The site on UPF0102 protein GX095_06610, from Eubacteriales, poses a mixed chemical problem: exposed strand backbone and hydrophobic side chains lie among acidic and basic residues. A binder, here a nanobody, has to cover the nonpolar surface while compensating polar groups for the water they lose. All structures and outcomes described here are computational estimates, not measurements.

Target sequence: MPHSPADGILAERKAAEYLEQKGYRILGKNVNYPRIGELDIVCEDRGTIVFVEVRYRKDKELGDPLESITKPKMRKLIKAASMYLAGNRLEDMPARFDVVSVTDLGIGHIENAFYGDFI

Starting nanobody: QVQLQESGGGLVQAGGSLRLSCTVSGRTPSDFVVGWFRQAAGKGREFVAAMRWSIGFTYHTDSVKGRFTISKDSAKNTMYLQMNSLKPEDTAVYYCAHRDSSSISSLYSDYANWGQGTQVTVSS

The two are predicted to dock like this:
Amino acid sequence: MPHSPADGILAERKAAEYLEQKGYRILGKNVNYPRIGELDIVCEDRGTIVFVEVRYRKDKELGDPLESITKPKMRKLIKAASMYLAGNRLEDMPARFDVVSVTDLGIGHIENAFYGDFI
Amino acid sequence: QVQLQESGGGLVQAGGSLRLSCTVSGRTPSDFVVGWFRQAAGKGREFVAAMRWSIGFTYHTDSVKGRFTISKDSAKNTMYLQMNSLKPEDTAVYYCAHRDSSSISSLYSDYANWGQGTQVTVSS
Repeated sequence: MPHSPADGILAERKAAEYLEQKGYRILGKNVNYPRIGELDIVCEDRGTIVFVEVRYRKDKELGDPLESITKPKMRKLIKAASMYLAGNRLEDMPARFDVVSVTDLGIGHIENAFYGDFI
Repeated sequence: QVQLQESGGGLVQAGGSLRLSCTVSGRTPSDFVVGWFRQAAGKGREFVAAMRWSIGFTYHTDSVKGRFTISKDSAKNTMYLQMNSLKPEDTAVYYCAHRDSSSISSLYSDYANWGQGTQVTVSS
């Protein structure tokens, strides 16, 4: 979850709108598992459950605007995603992690940005 | 309908540089992804870098980040891969690939059109 309230809320709204326009179905937003982690957006793309990490950048960066997600952050996301799948009886569905970067120049979208053990 | 042609491969010593080119011709939708994959002997095709053409958003795999830079020349419909600080483990056939999508994917199976490949060999 972004810690800049107004910017983070706007970025997540723009990301969700982009994903819906791309044809994804939004299943949840800001799904929190205390002391474990939070899932920014959960959606479905043609039978695959997609966990989307939203990044916000104010500057006009066109290159790799995404900083690497740390290994501890990845572990938290993977664990939160596993809890989501189990809690919603989706364990048999394929799943992936995407990153959506919201910038002043547009939306950057990386599918399969990192790999989870449950795949 | 989309055709891709790579060029610029060759033999180079470790620490050297090469620039690969990928010319995109045929039907070109308004928004697409074009990228580089590579295949070392005995291995599968692995993602290297890609670009969302319309806005120039790029992504590089961690092993090449800081050493390889993807870019384009829109007037020539050509994508480039500038490869610096080359290592022997960069030795592979490099393929240009096209995806009719606004999102970059690291999975080679998500790309429908491929070039023939260009060999890059980095000697130790």

Numbering is sequential along each chain and follows no antibody scheme. Each variant is compared with the parent sequence, the best design up to that point.

## Variant 1: Tyr111 to Lys

The binder's Tyr111, in CDR3, has no lasting contact with the target. With Tyr111 changed to Lys, the predicted grip is far looser than before. No reliable bound arrangement emerges. Target contacts do not explain this, though the aromatic ring may support the loop's shape.

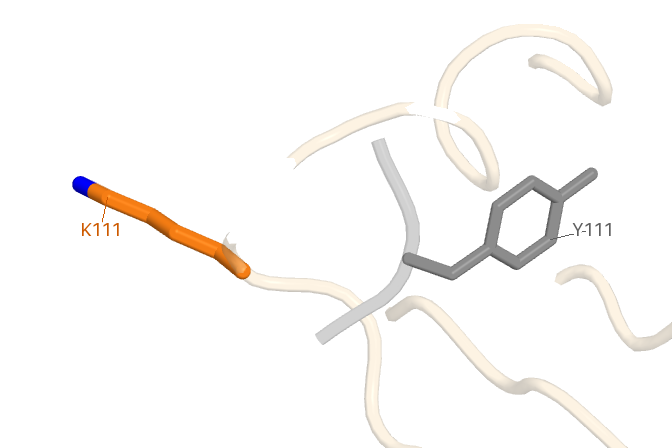
Tyr111 to Lys overlaid on the parent's pose, with the old side chain gray, the new one orange and no target residue (otherwise blue) near enough to draw. In every panel, a dashed line is a polar contact in that particular model; the text counts only contacts that most of the models share.

## Variant 2: Arg99 to Lys

Arg99 in CDR3 forms a salt bridge with the target's Glu111. For Arg99 to Lys, the prediction is essentially unchanged binding. Lysine keeps the bridge, suggesting that either cation serves. Elsewhere, binder Ser106 loses its hydrogen bond to target Asn112, and binder Asp62 nears the similarly charged target Asp64. Arg99 stays.

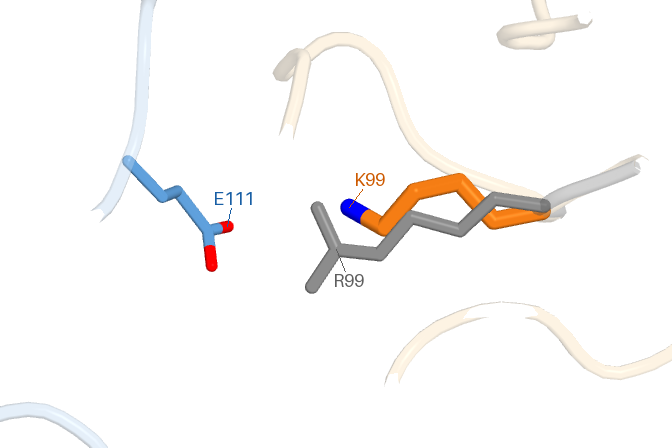
Arg99 to Lys beside the target's Glu111.

## Variant 3: Arg99 to Tyr

This variant changes Arg99, the partner of target Glu111, to Tyr. Built from the same parent sequence, it is predicted to be much the weaker binder. Its placement on the target is uncertain. Since lysine is tolerated, the missing positive charge is a likely cause, although the ring's bulk may contribute.

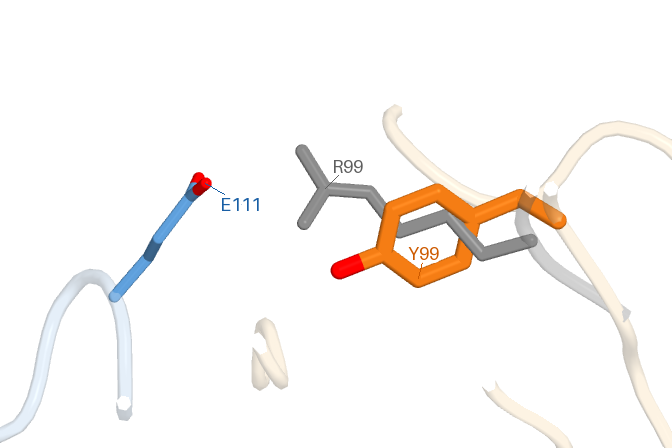
Arg99 to Tyr overlaid on the parent's pose, with the target's Glu111.

## Variant 4: Ser103 to Ala

Ser103 in CDR3 hydrogen-bonds to the target's Lys22 and Glu111 and rests against its His109 and Glu111. With Ser103 to Ala, computed binding is largely unaffected. Alanine keeps the packing without the hydrogen bonds, so small size may matter more than the hydroxyl. The parent sequence retains serine.

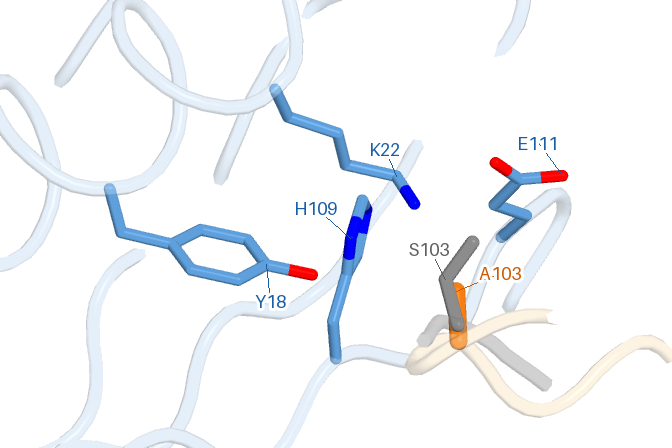
Ser103 to Ala among the target's Tyr18, Lys22, His109 and Glu111.

## Variant 5: Ser102 to Asp

Ser102 in CDR3 hydrogen-bonds to Tyr18 and Lys22 on a helical part of the target. Changing Ser102 to Asp gives a tighter predicted binder than the parent sequence.

Aspartate keeps the bond to Tyr18, packs against that residue and forms a salt bridge with Lys22. Placing a carboxylate beside the lysine's positive charge probably explains the gain. Binder Ser101 loses its bond to target Lys22, while framework Lys65 gains a salt bridge with target Asp64. Asp102 is carried forward.

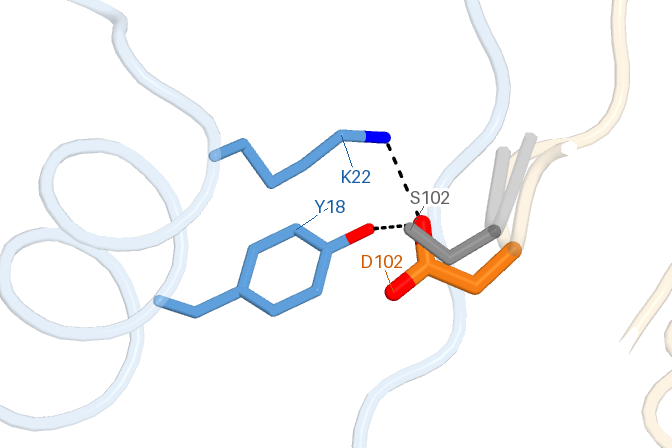
Ser102 to Asp beside the target's Tyr18 and Lys22.

## Variant 6: Ser103 to Asn

Binder Ser103 still touches the target's Lys22, His109 and Glu111. The predicted outcome of Ser103 to Asn is a large loss of binding.

Asparagine hydrogen-bonds to target Tyr18, His109 and Glu111, but not Lys22. Meanwhile, binder Asp102 loses its hold on Tyr18, and binder Ile55 leaves target Gly106. Given that alanine is tolerated, the larger amide probably crowds its neighbor, a cost that new hydrogen bonds need not repay.

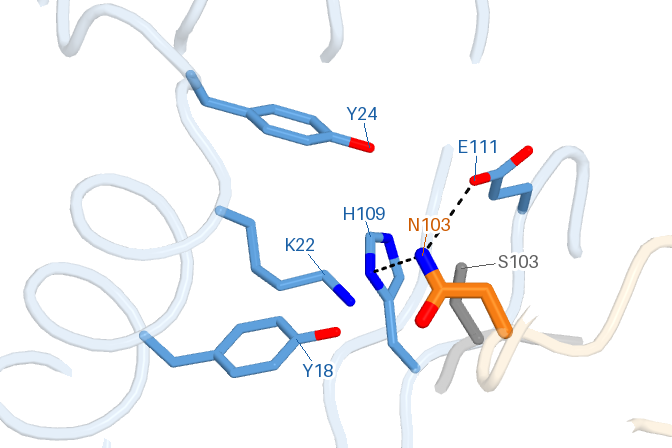
Ser103 to Asn among the target's Tyr18, Lys22, Tyr24, His109 and Glu111.

## Variant 7: Ile55 to Met

Ile55 in CDR2 lies against the target's Gly106. The Ile55 to Met variant's modelled grip is about as tight as before. Methionine only grazes target Ile107, and binder Phe57 trades contact with target Ser101 for His109. These shifts may roughly cancel, and Ile55 stays.

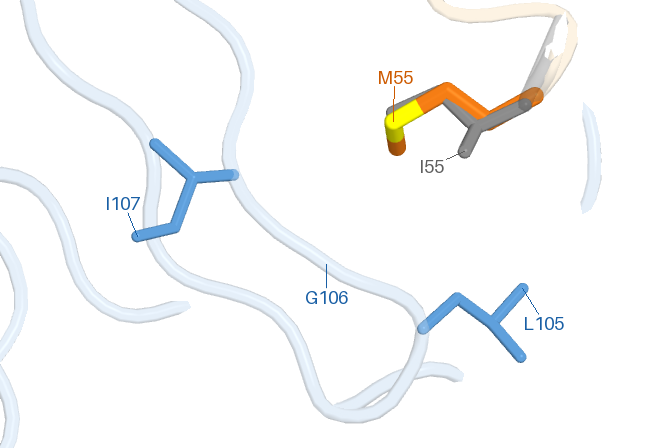
Ile55 to Met near the target's Leu105, Gly106 and Ile107.

## Variant 8: Arg52 to Lys

Arg52 in CDR2 donates a hydrogen bond to the backbone of the target's Ile107. For Arg52 to Lys, the prediction is enhanced binding. Lysine preserves that bond, and binder Ile55 now also reaches target Leu105. An amine is less bulky than arginine's guanidinium group, which may let the loop settle closer. Lys52 joins Asp102 in the parent sequence.

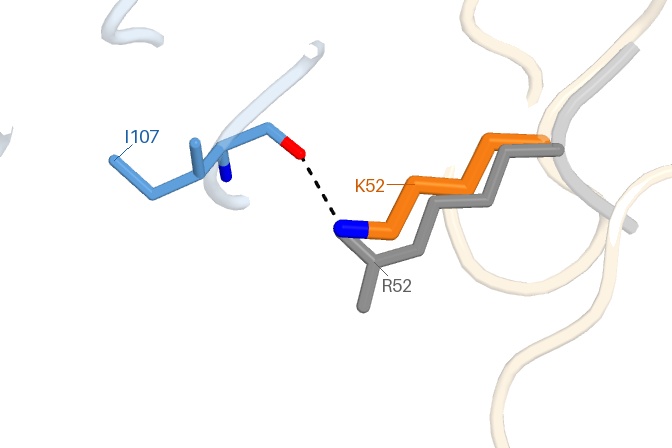
Arg52 to Lys beside the target's Ile107.

## Variant 9: Asp102 to Thr

Binder Asp102 engages the target's Tyr18 and pairs its charge with Lys22. The Asp102 to Thr variant, built from the new parent sequence, is predicted to be by far the weaker binder. Threonine hydrogen-bonds to the same residues but cannot form a salt bridge, the likely reason for the drop. Binder Ile55 also leaves target Leu105, and new hydrogen bonds from binder His60 and Ser106 do not compensate.

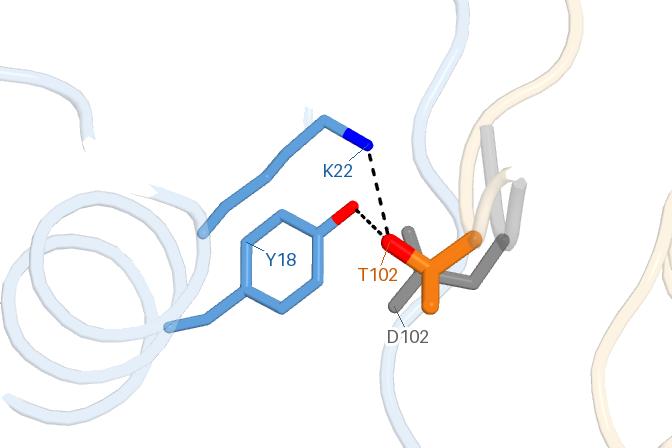
Asp102 to Thr beside the target's Tyr18 and Lys22.

## Variant 10: Ile104 to Trp

Ile104 in CDR3 hydrogen-bonds backbone to backbone with the target's His109 and Glu111. With Ile104 to Trp, predicted binding suffers badly. No dependable pose is found, so the new contacts are unknown. The large indole may keep the backbones from approaching closely enough to pair.

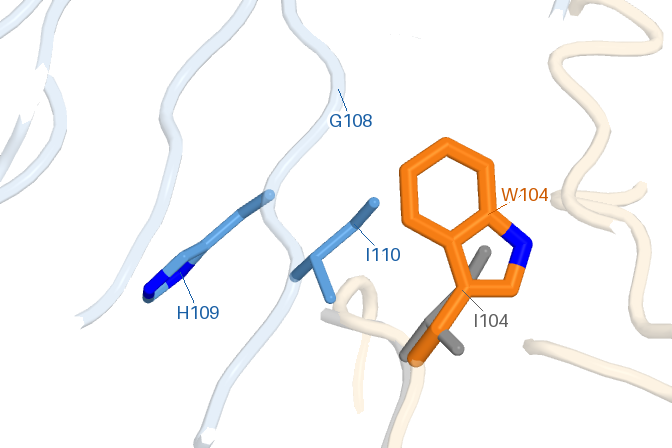
Ile104 to Trp overlaid on the parent's pose, with the target's Gly108, His109 and Ile110.

## Variant 11: Asp102 to Tyr

Here binder Asp102, the partner of target Tyr18 and Lys22, changes to Tyr. The result is a far looser predicted binder than the parent sequence.

The ring lies against those residues without the former hydrogen bond or salt bridge. Despite new hydrogen bonds elsewhere, binder Lys52 and Ile55 lose their contacts with the target. Packing appears to be a poor substitute for charge at this position.

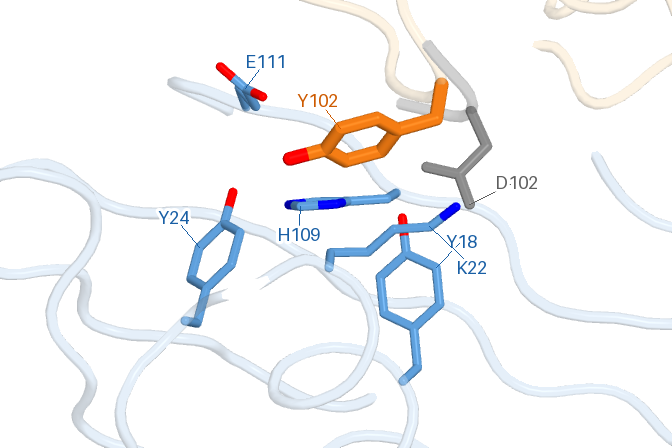
Asp102 to Tyr among the target's Tyr18, Lys22, Tyr24, His109 and Glu111.

## Variant 12: Ile104 to Leu

Binder Ile104 holds the target's His109 and Glu111 through its main chain. The computed outcome of Ile104 to Leu is a loss of binding. Leucine retains the backbone bonds and adds packing with target Ile110, so the contacts do not explain the loss. Isoleucine's branching next to the backbone, absent in leucine and tryptophan, may favor the extended shape needed for pairing.

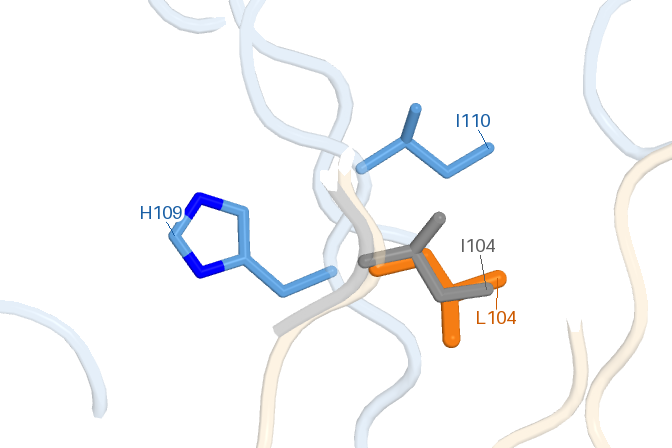
Ile104 to Leu beside the target's His109 and Ile110.

## Variant 13: Asp102 to Ser

Changing binder Asp102 to Ser restores the starting residue opposite target Tyr18 and Lys22, with Lys52 now in the binder. This variant's predicted grip is much looser than the parent's. Serine hydrogen-bonds to those target residues but lacks the salt bridge and the packing against Tyr18. No other contacts change, which strengthens the case for the carboxylate.

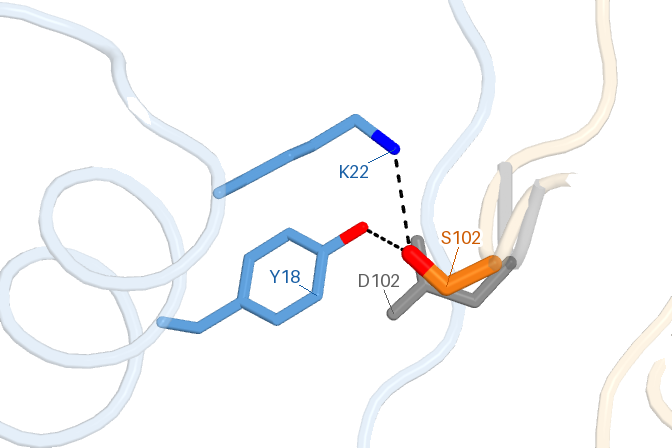
Asp102 to Ser beside the target's Tyr18 and Lys22.

## Variant 14: Tyr59 to Gly

Tyr59 in CDR2 covers the target's Leu66 and Ile110. For Tyr59 to Gly, the prediction is sharply reduced binding. Glycine makes no persistent contact, and binder Lys65 gives up its salt bridge with target Asp64 to lie against Glu67. Although binder Ile104 now touches target Ile110, removing the ring probably uncovers hydrophobic surface and loosens the backbone.

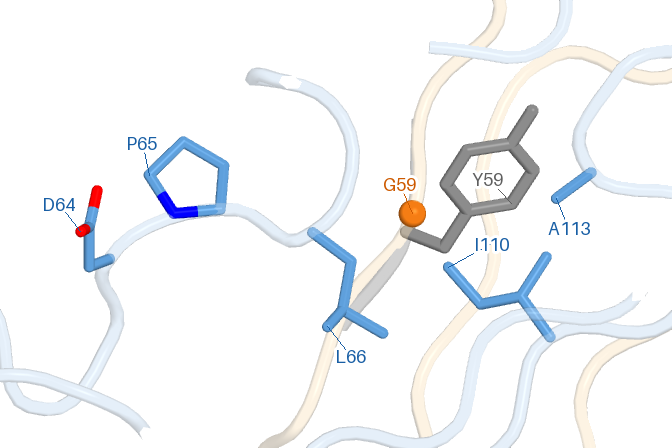
Tyr59 to Gly near the target's Asp64, Pro65, Leu66, Ile110 and Ala113.

## Variant 15: Ile55 to Val

In the parent sequence, Ile55 rests against the target's Leu105 and Gly106. The Ile55 to Val variant is predicted to be the weaker binder. Valine touches target Leu62 instead, binder Phe57 also gains contact there, and binder Lys52 loses its bond to target Ile107. Since methionine is tolerated in an earlier parent, valine may be too short to keep CDR2 seated. The change is not kept.

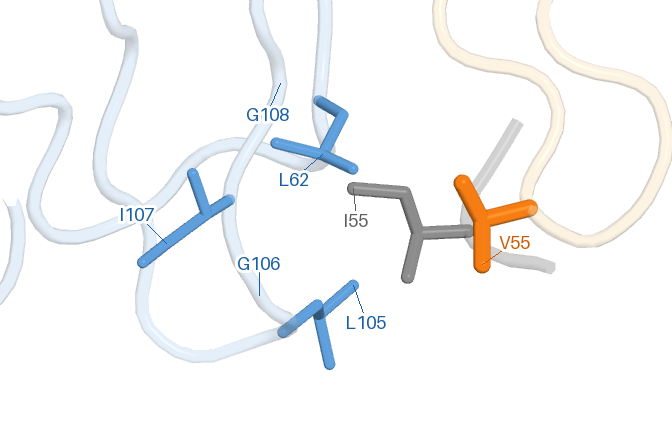
Ile55 to Val near the target's Leu62, Leu105, Gly106, Ile107 and Gly108.

## What this target wants

The best design combines Ser102 to Asp with Arg52 to Lys and is predicted to bind far better than the starting nanobody, with a confidently modelled interface.

Final sequence: QVQLQESGGGLVQAGGSLRLSCTVSGRTPSDFVVGWFRQAAGKGREFVAAMKWSIGFTYHTDSVKGRFTISKDSAKNTMYLQMNSLKPEDTAVYYCAHRDSDSISSLYSDYANWGQGTQVTVSS

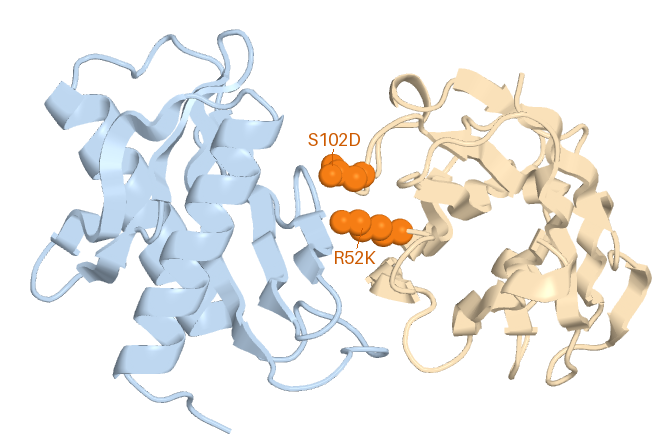
The final complex, with the target pale blue, the binder pale orange and the changed side chains, Lys52 and Asp102, as orange spheres.

In CDR3, the predictions favor complementary charges: aspartate at 102 facing the target's Lys22 and Tyr18, and arginine or lysine at 99 facing its Glu111. They also favor a small residue, serine or alanine, at 103 and isoleucine at 104, where the backbones pair.

In CDR2, they favor lysine over arginine at 52 against the backbone of target Ile107, and a hydrophobic side chain of about isoleucine's size at 55. Binder Tyr59 covers the nonpolar patch around target Ile110. Binder Phe57 shares that patch and framework Lys65 pairs with target Asp64, though no variant tests either.

The predictions argue against neutral replacements at binder position 102, tyrosine at 99, asparagine at 103, leucine or tryptophan at 104, and shortening the side chains at 55 or 59. They also favor keeping binder Tyr111 over lysine, even though it has no lasting contact with the target.